# Mutating a minibinder against Paenibacillus phosphoribosylglycinamide formyltransferase

Target sequence: MKTEEGRVMLERVRTVCAEFPESAELVDGHGHTVYKVKSKSFIMMRDGIMHIKSTPENAEILLQDARFFRTPYIGQHGWISINHPEEWEMIADLLEEAYLLAAPKGLAKAWLQSKRG

Starting binder sequence: MTKEEIVEEVEKSLAKFIGFLLANRGKYANNFLQSAKEDGESSKEEIEELRQIFEDMAKNRAKKWGKIAEKRIEKLKKALS

The predicted pose of the binder on its target:
């Protein structure tokens, strides 16, 4: 991340994702900081912009909020984007959903069972 | 349109937004639970536990998103004052 705002965003994401079994941070060939689980991406970040895996139905609803916009090229596959995210309790919920959508069923089950603790 | 009418329209829009998001989160939960029943890898007790976890998550999200909506309305009222 090149900006202080992008650095703060990344630290917030790292805190949330620390709870996700087998999630991994990497930098892809296009310079995005990406979170993956078993080779499936669920978050992509660059320059204060975050792209979050969702569903087409949820993305359509989120677009009614002016803070969200359609992810270029992959928005039709349920991805949604936000520039300079705020309200991190809401963002954390969206990141959890993204992980659950990407994770194999066994890892998703393990994560869900940990929520009872 | 009056300031009060603007606030009321925004309140209605936020309530619909939250209601739709909560309804669509239930779709993932139902699909997950059905798949767990069909693959035979989870006991009936585990499936009921997962169902309760999803229910608790939904209640917690409704509280959090409701508080966010309240904060957005407070900001709007100040901006219009």
């Amino acid at each position: 991340m090149k900006t202080e705002e992008g650095r703060v965003m990344l630290e917030r994401v790292r805190t949330v994702c620390a709870e996700f079994p087998e999630s991994a941070e990497l930098v892809d060939g296009h310079g995005h900081t990406v979170y993956k689980v078993k080779s499936k991406s669920f978050i992509m970040m660059r320059d204060g912009i975050m792209h979050i895996k969702s569903t087409p139905e949820n993305a359509e609803i989120l677009l009614q909020d002016a803070r969200f916009f359609r992810t270029p090229y992959i928005g039709q596959h349920g991805w949604i984007s936000i520039n300079h995210p705020e309200e991190w309790e809401m963002i954390a919920d969206l990141l959890e959903e993204a992980y659950l959508l990407a994770a194999p069923k066994g890892l998703a089950k393990a994560w869900l069972q940990s929520k009872r603790g | 349109m009056t300031k009060e009418e603007i606030v009321e329209e925004v309140e209605k829009s936020l309530a619909k937004f939250i209601g739709f998001l909560l309804a669509n989160r239930g779709k993932y939960a139902n699909n997950f639970l059905q798949s767990a029943k069909e693959d035979g890898e989870s006991s009936k007790e585990e499936i009921e536990e997962l169902r309760q976890i999803f229910e608790d998550m939904a209640k917690n999200r409704a509280k959090k998103w409701g508080k966010i909506a309240e904060k957005r309305i407070e900001k709007l009222k100040k901006a219009l004052s």

The target is phosphoribosylglycinamide formyltransferase from Paenibacillus, or possibly one domain of it. Its mostly helical site includes a hydrophobic patch at I61 and L62, an acidic stretch from E87 to E97, and a C-terminal helix where K105, K109 and R116 surround L112. The 81-residue binder meets it with two helices joined by a loop.

All structures and binding outcomes here are predicted, not measured. Each trial mutates the reference, meaning the best design so far, which is initially the starting binder.

## Helix 2 and the target's C-terminal helix

Q: Does E46K improve recognition of the target?

A: No, predicted recognition is far worse. In the reference, E46 on binder helix 2 forms a salt bridge with target K109. With lysine there, the binder cannot be placed reliably on the target. Repulsion between the two lysines is a likely cause.

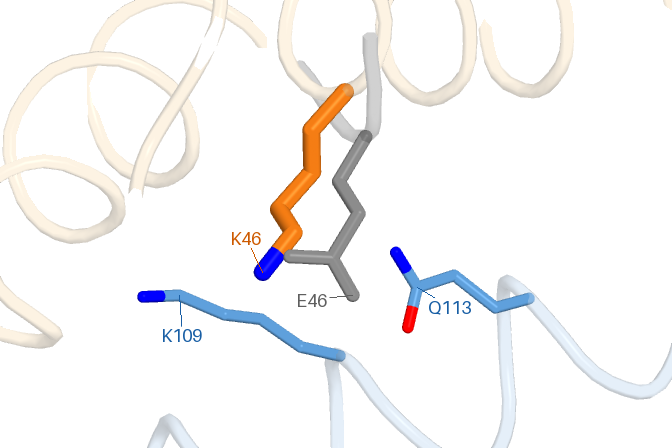
E46K beside target K109 and Q113, with the old side chain gray, the new one orange and target residues blue. Each close-up shows one of several predicted models, with close polar atoms joined by dashes; the description keeps to bonds found in a majority of the models.

Q: Does E46R raise binding?

A: It doesn't; it sharply lowers predicted binding. Arginine also removes the acidic partner of target K109, and again no dependable binding geometry emerges. Together, the two results suggest that this position rejects positive charge.

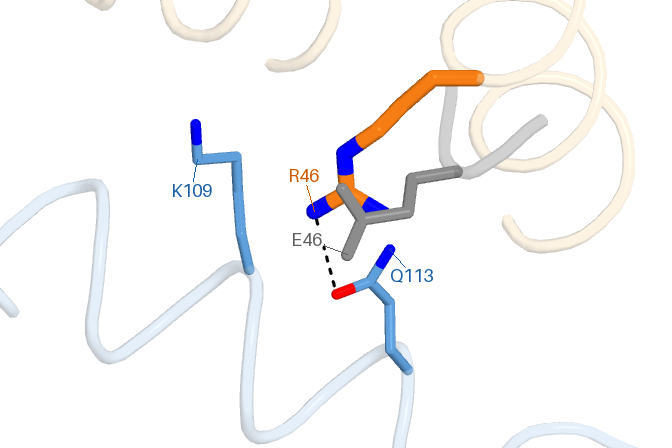
E46R with target K109 and Q113.

Q: Does the E49Y variant bind more tightly than the reference?

A: No, modelled binding is essentially unchanged. On helix 2, the glutamate lies against target R116, whereas the tyrosine lies against target Q113. Elsewhere, binder R25 gains a salt bridge to target D93 while binder R61 and K64 each lose one, with no net benefit.

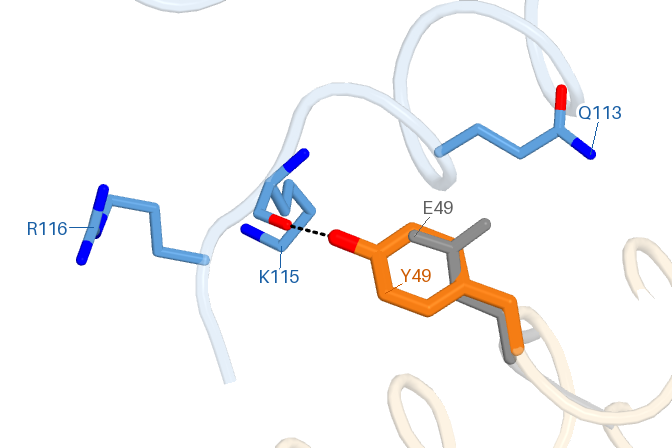
E49Y with target Q113, K115 and R116.

Q: Does L50P confer better recognition of the target?

A: No, computed recognition worsens greatly. Binder L50 rests against target K109 and L112, but proline only grazes L112. The binder shifts, and its L21 leaves target I61 and L62. Proline lacks a backbone amide hydrogen, so it probably distorts helix 2 as well as removing hydrophobic contact.

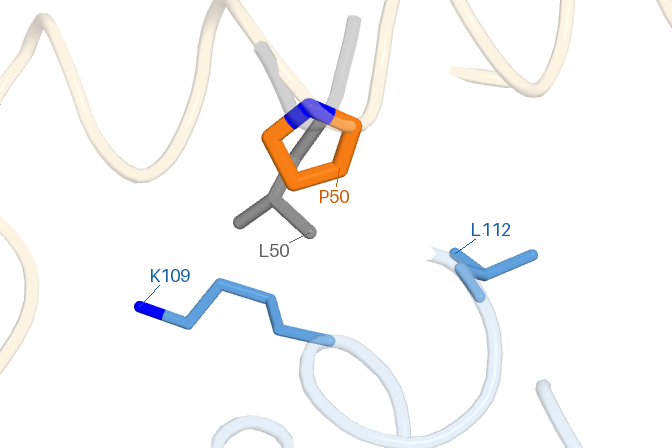
L50P with target K109 and L112, the old binder superimposed on the new pose.

## The I61 patch and positions along helix 2

Q: Can you say whether F20D raises binding?

A: It does, by a large predicted margin, and this variant becomes the reference. Both side chains contact target I61 from helix 1. Farther away, hydrogen bonds appear from the binder's E41 backbone to target K109 and from binder E46 to target Q113. A small polar residue may suit the edge of the patch better than a bulky ring, though the local contacts do not explain so large a gain.

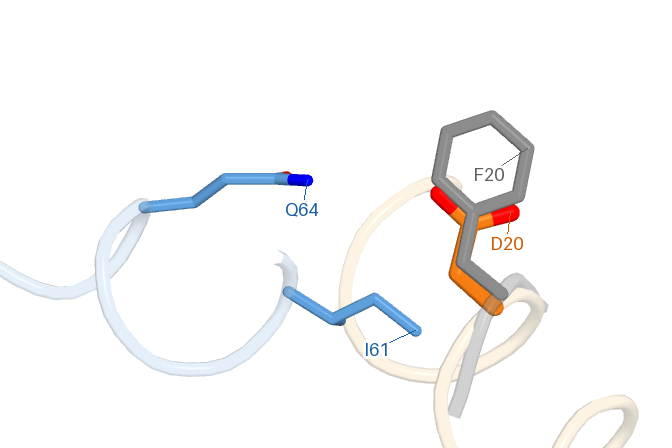
F20D with target I61 and Q64.

Q: Does adding E49D give tighter binding than F20D alone?

A: No, predicted binding is about the same. Binder E49 now only brushes target Q113 and R116, and the shorter aspartate brushes just R116. The two hydrogen bonds that accompanied F20D disappear, which suggests they are not the main source of its advantage.

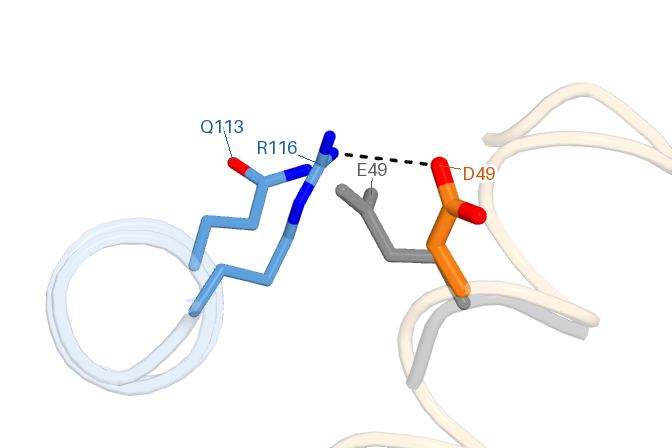
E49D with target Q113 and R116.

Q: Does L21F improve recognition of the target?

A: No; modelled recognition is unaffected. On helix 1, leucine sits against target I61 and L62. Phenylalanine keeps target L62 and trades I61 for N58 and L94, while nearby hydrogen bonds rearrange. The patch seems to accept either hydrophobic shape.

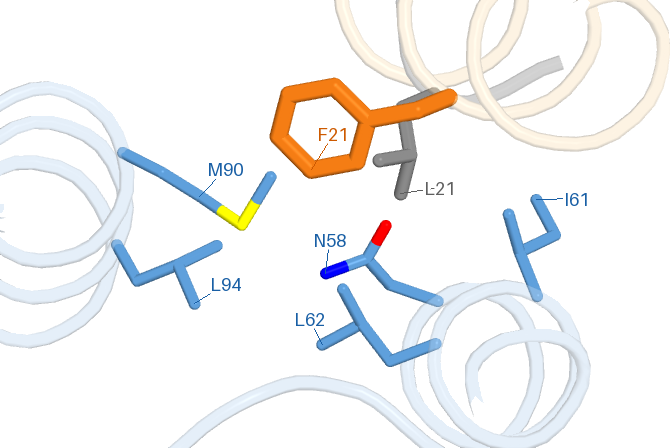
L21F with target N58, I61, L62, M90 and L94.

Q: Does N60K raise binding?

A: It doesn't; computed binding is flat. Neither side chain at this helix 2 position keeps up a contact with the target, so the added charge has no evident partner.

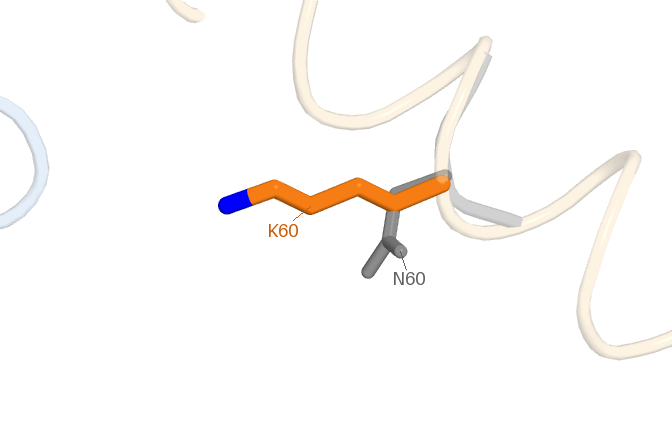
N60K, with no target residue near enough to draw.

Q: Does the R72L variant hold the target more tightly than the reference?

A: No; binding is predicted to be weaker. Binder R72, late in helix 2, forms salt bridges with target D65 and E87, despite lying near the like-charged target R67. Leucine scarcely reaches target E87. Losing both bridges apparently outweighs any relief from repulsion.

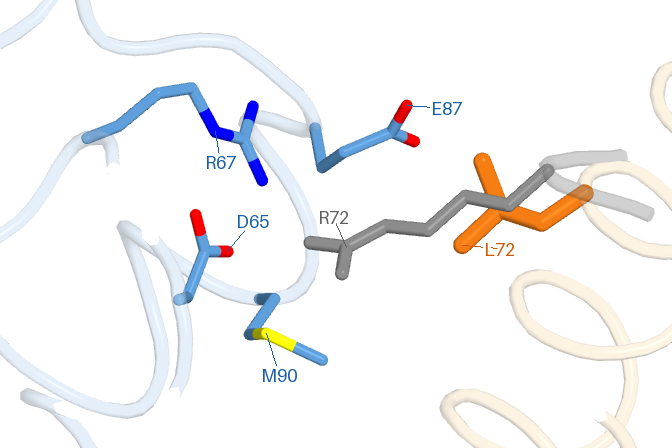
R72L with target D65, R67, E87 and M90.

Q: Does E49T confer improved recognition?

A: No; predicted recognition stays level. Glutamate skims target Q113 and R116, and threonine skims only the latter. With tyrosine, aspartate and threonine all neutral here, binder position 49 looks peripheral.

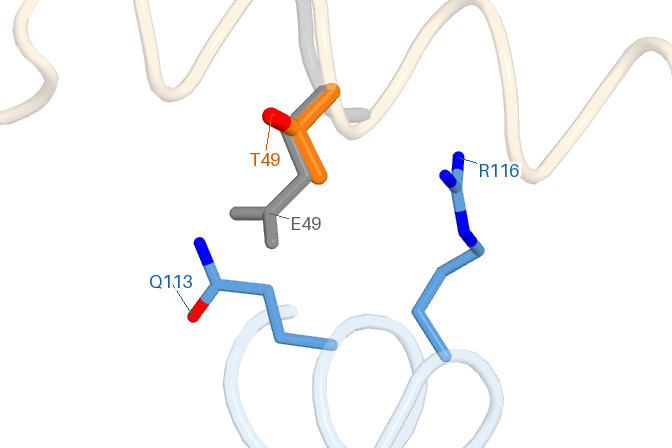
E49T with target Q113 and R116.

## The loop, its neighbours and the M90 contact

Q: Would S42T raise binding?

A: It wouldn't; modelled binding is flat. Threonine preserves the hydroxyl group at this loop position and the hydrogen bond to target K109. That lysine loses its bond to the binder's E41 backbone and its salt bridge with binder E46, at no apparent overall cost.

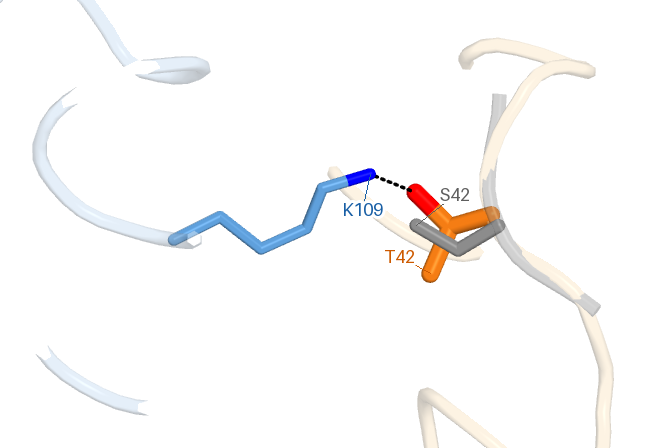
S42T with target K109.

Q: Does the I68H variant bind more tightly than the reference?

A: No; predicted binding is much weaker. Both residues lie against target E87 and M90 from helix 2, so the partners alone do not explain the drop. The more polar histidine may fit the methionine poorly. Several other contacts also vanish, including the packing of neighbouring binder W65 against target D93.

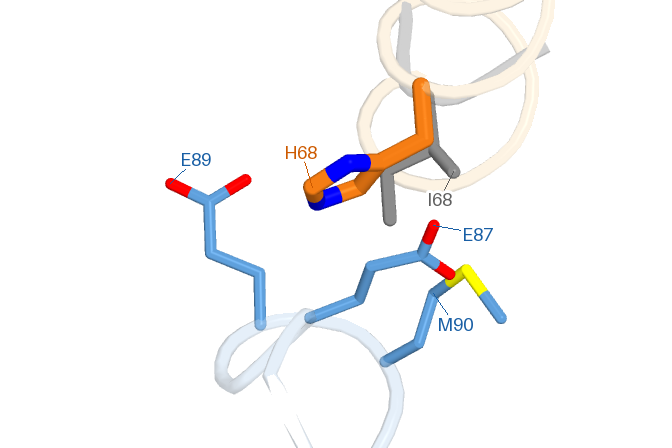
I68H with target E87, E89 and M90.

Q: Does S35D improve recognition of the target?

A: No; computed recognition is unaffected. Binder S35, on helix 1, hydrogen-bonds to target K105, and aspartate turns that link into a salt bridge. The cost of drawing a charge away from water may cancel the extra attraction.

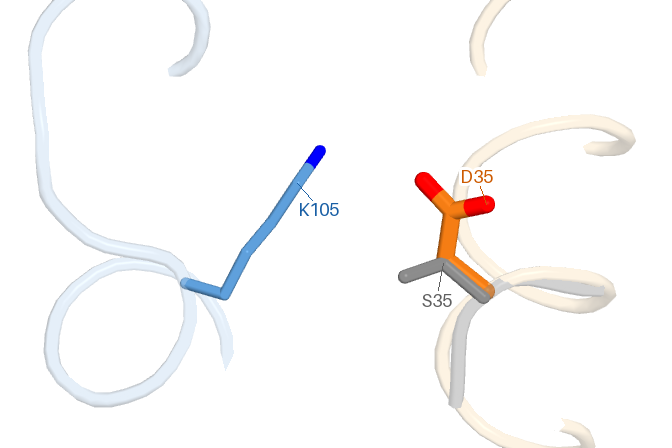
S35D with target K105.

Q: Can you say whether E46D raises binding?

A: It doesn't; expected binding holds steady. Aspartate retains the salt bridge to target K109 and the hydrogen bond to target Q113, and also nestles against that lysine. Set beside E46K and E46R, this suggests that charge matters more here than length.

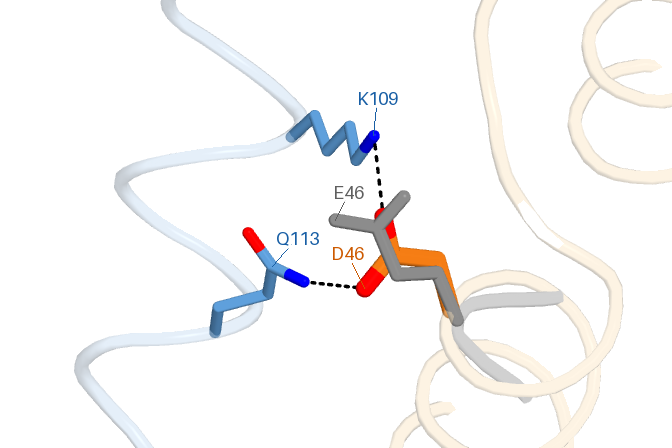
E46D with target K109 and Q113.

## Helix 1 and the L112 contact

Q: Does the R25F variant bind more tightly than the reference?

A: Yes, it is predicted to bind more tightly, and F20D/R25F becomes the reference. On helix 1, arginine both lies against target E97 and forms a salt bridge with it. Phenylalanine keeps only the packing, while binder L21 gains contact with target N58. A fairly rigid ring may fill this space better than a flexible, charged chain.

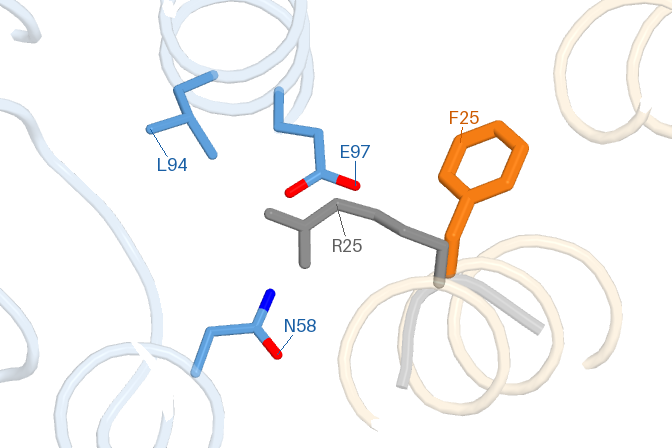
R25F with target N58, L94 and E97.

Q: Does F17S confer better recognition of the target?

A: No; predicted recognition is about the same. Binder F17, on helix 1, covers target I61, L62, D65 and M90, whereas serine makes a hydrogen bond to target Q64. The contacts do not explain why losing so much packing is tolerated.

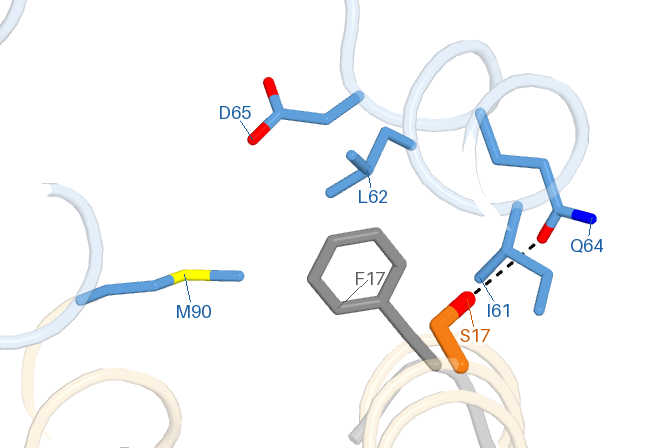
F17S with target I61, L62, Q64, D65 and M90.

Q: Does F54Y raise binding?

A: It doesn't; computed binding is flat. Either ring on helix 2 rests on target L112, so the hydroxyl seems to add little. Meanwhile, binder Y28 exchanges contact with target L100 for target T55 and N58.

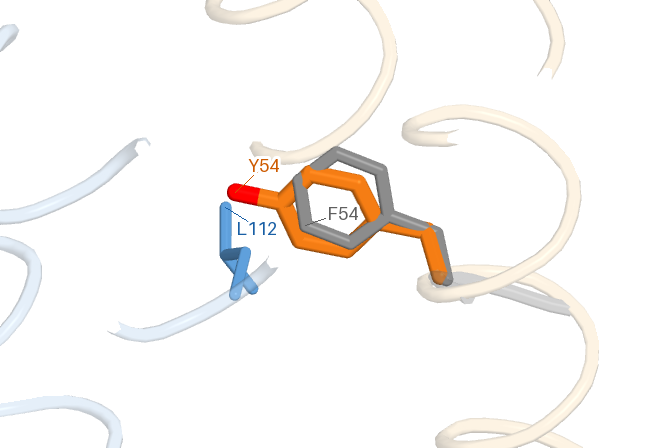
F54Y with target L112.

## Around target K109

Q: Does the E41W variant grip the target more tightly than the reference?

A: No, modelled binding is essentially unchanged. This loop residue keeps its backbone hydrogen bond to target K109, and tryptophan adds packing along target K105 and K109. However, binder S35 and D39 lose their polar links to target K105, and binder E46 loses its bond to target Q113. The gains and losses plausibly cancel.

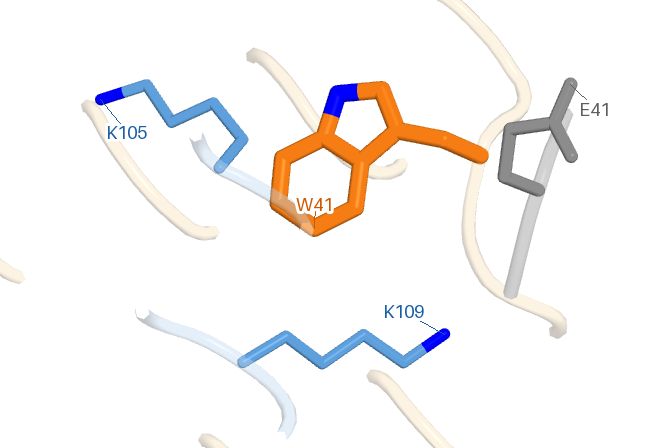
E41W with target K105 and K109.

Q: Does E46D improve recognition when added to F20D/R25F?

A: No; predicted recognition is again unaffected. Aspartate keeps glutamate's links to target K109 and Q113 and adds packing against the lysine. Binder F25 loses contact with target E97 without evident penalty, so that contact alone may not account for the benefit of R25F.

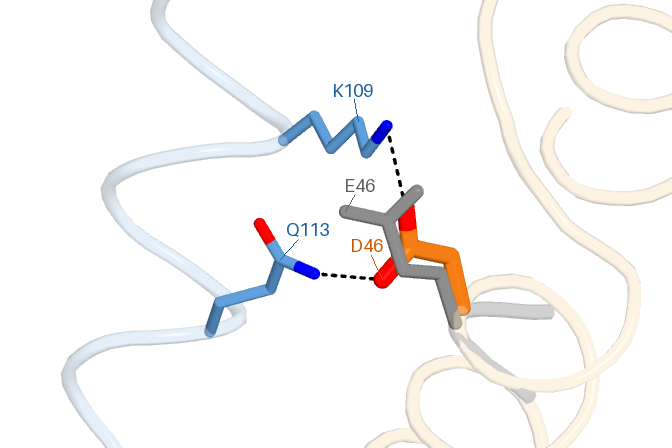
E46D in the F20D/R25F binder, with target K109 and Q113.

## The whole interface

The best design overall is F20D/R25F. Its interface is modelled with confidence, and it is predicted to bind far better than the starting binder.

Final sequence: MTKEEIVEEVEKSLAKFIGDLLANFGKYANNFLQSAKEDGESSKEEIEELRQIFEDMAKNRAKKWGKIAEKRIEKLKKALS

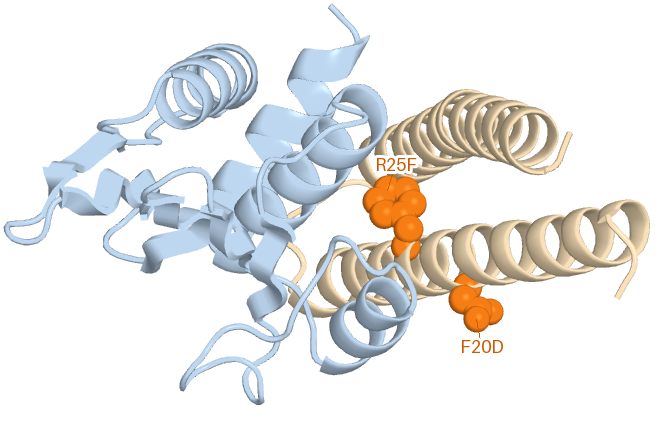
The final complex, with the target pale blue, the binder pale orange and the side chains changed by F20D/R25F as orange spheres.

The predictions favor a hydrophobic contact face bordered by complementary charges. On helix 2, they most clearly favor an acidic residue at 46 facing target K109, leucine at 50 against target K109 and L112, isoleucine at 68 against target M90, and arginine at 72 pairing with target D65 and E87.

On helix 1, they prefer aspartate to phenylalanine at 20 and phenylalanine to arginine at 25, and accept leucine or phenylalanine at 21. Binder Y28, F32, I53, M57 and W65 supply further packing, and binder D39, R61 and K64 supply salt bridges, although no trial tests these directly. Binder positions 17, 35, 41, 42, 49, 54 and 60 tolerate the mutations tried without predicted gain.

The changes to avoid, according to the predictions, are a positive charge at binder position 46, proline at 50, histidine at 68, and trading the salt bridges at 72 for a hydrophobic leucine.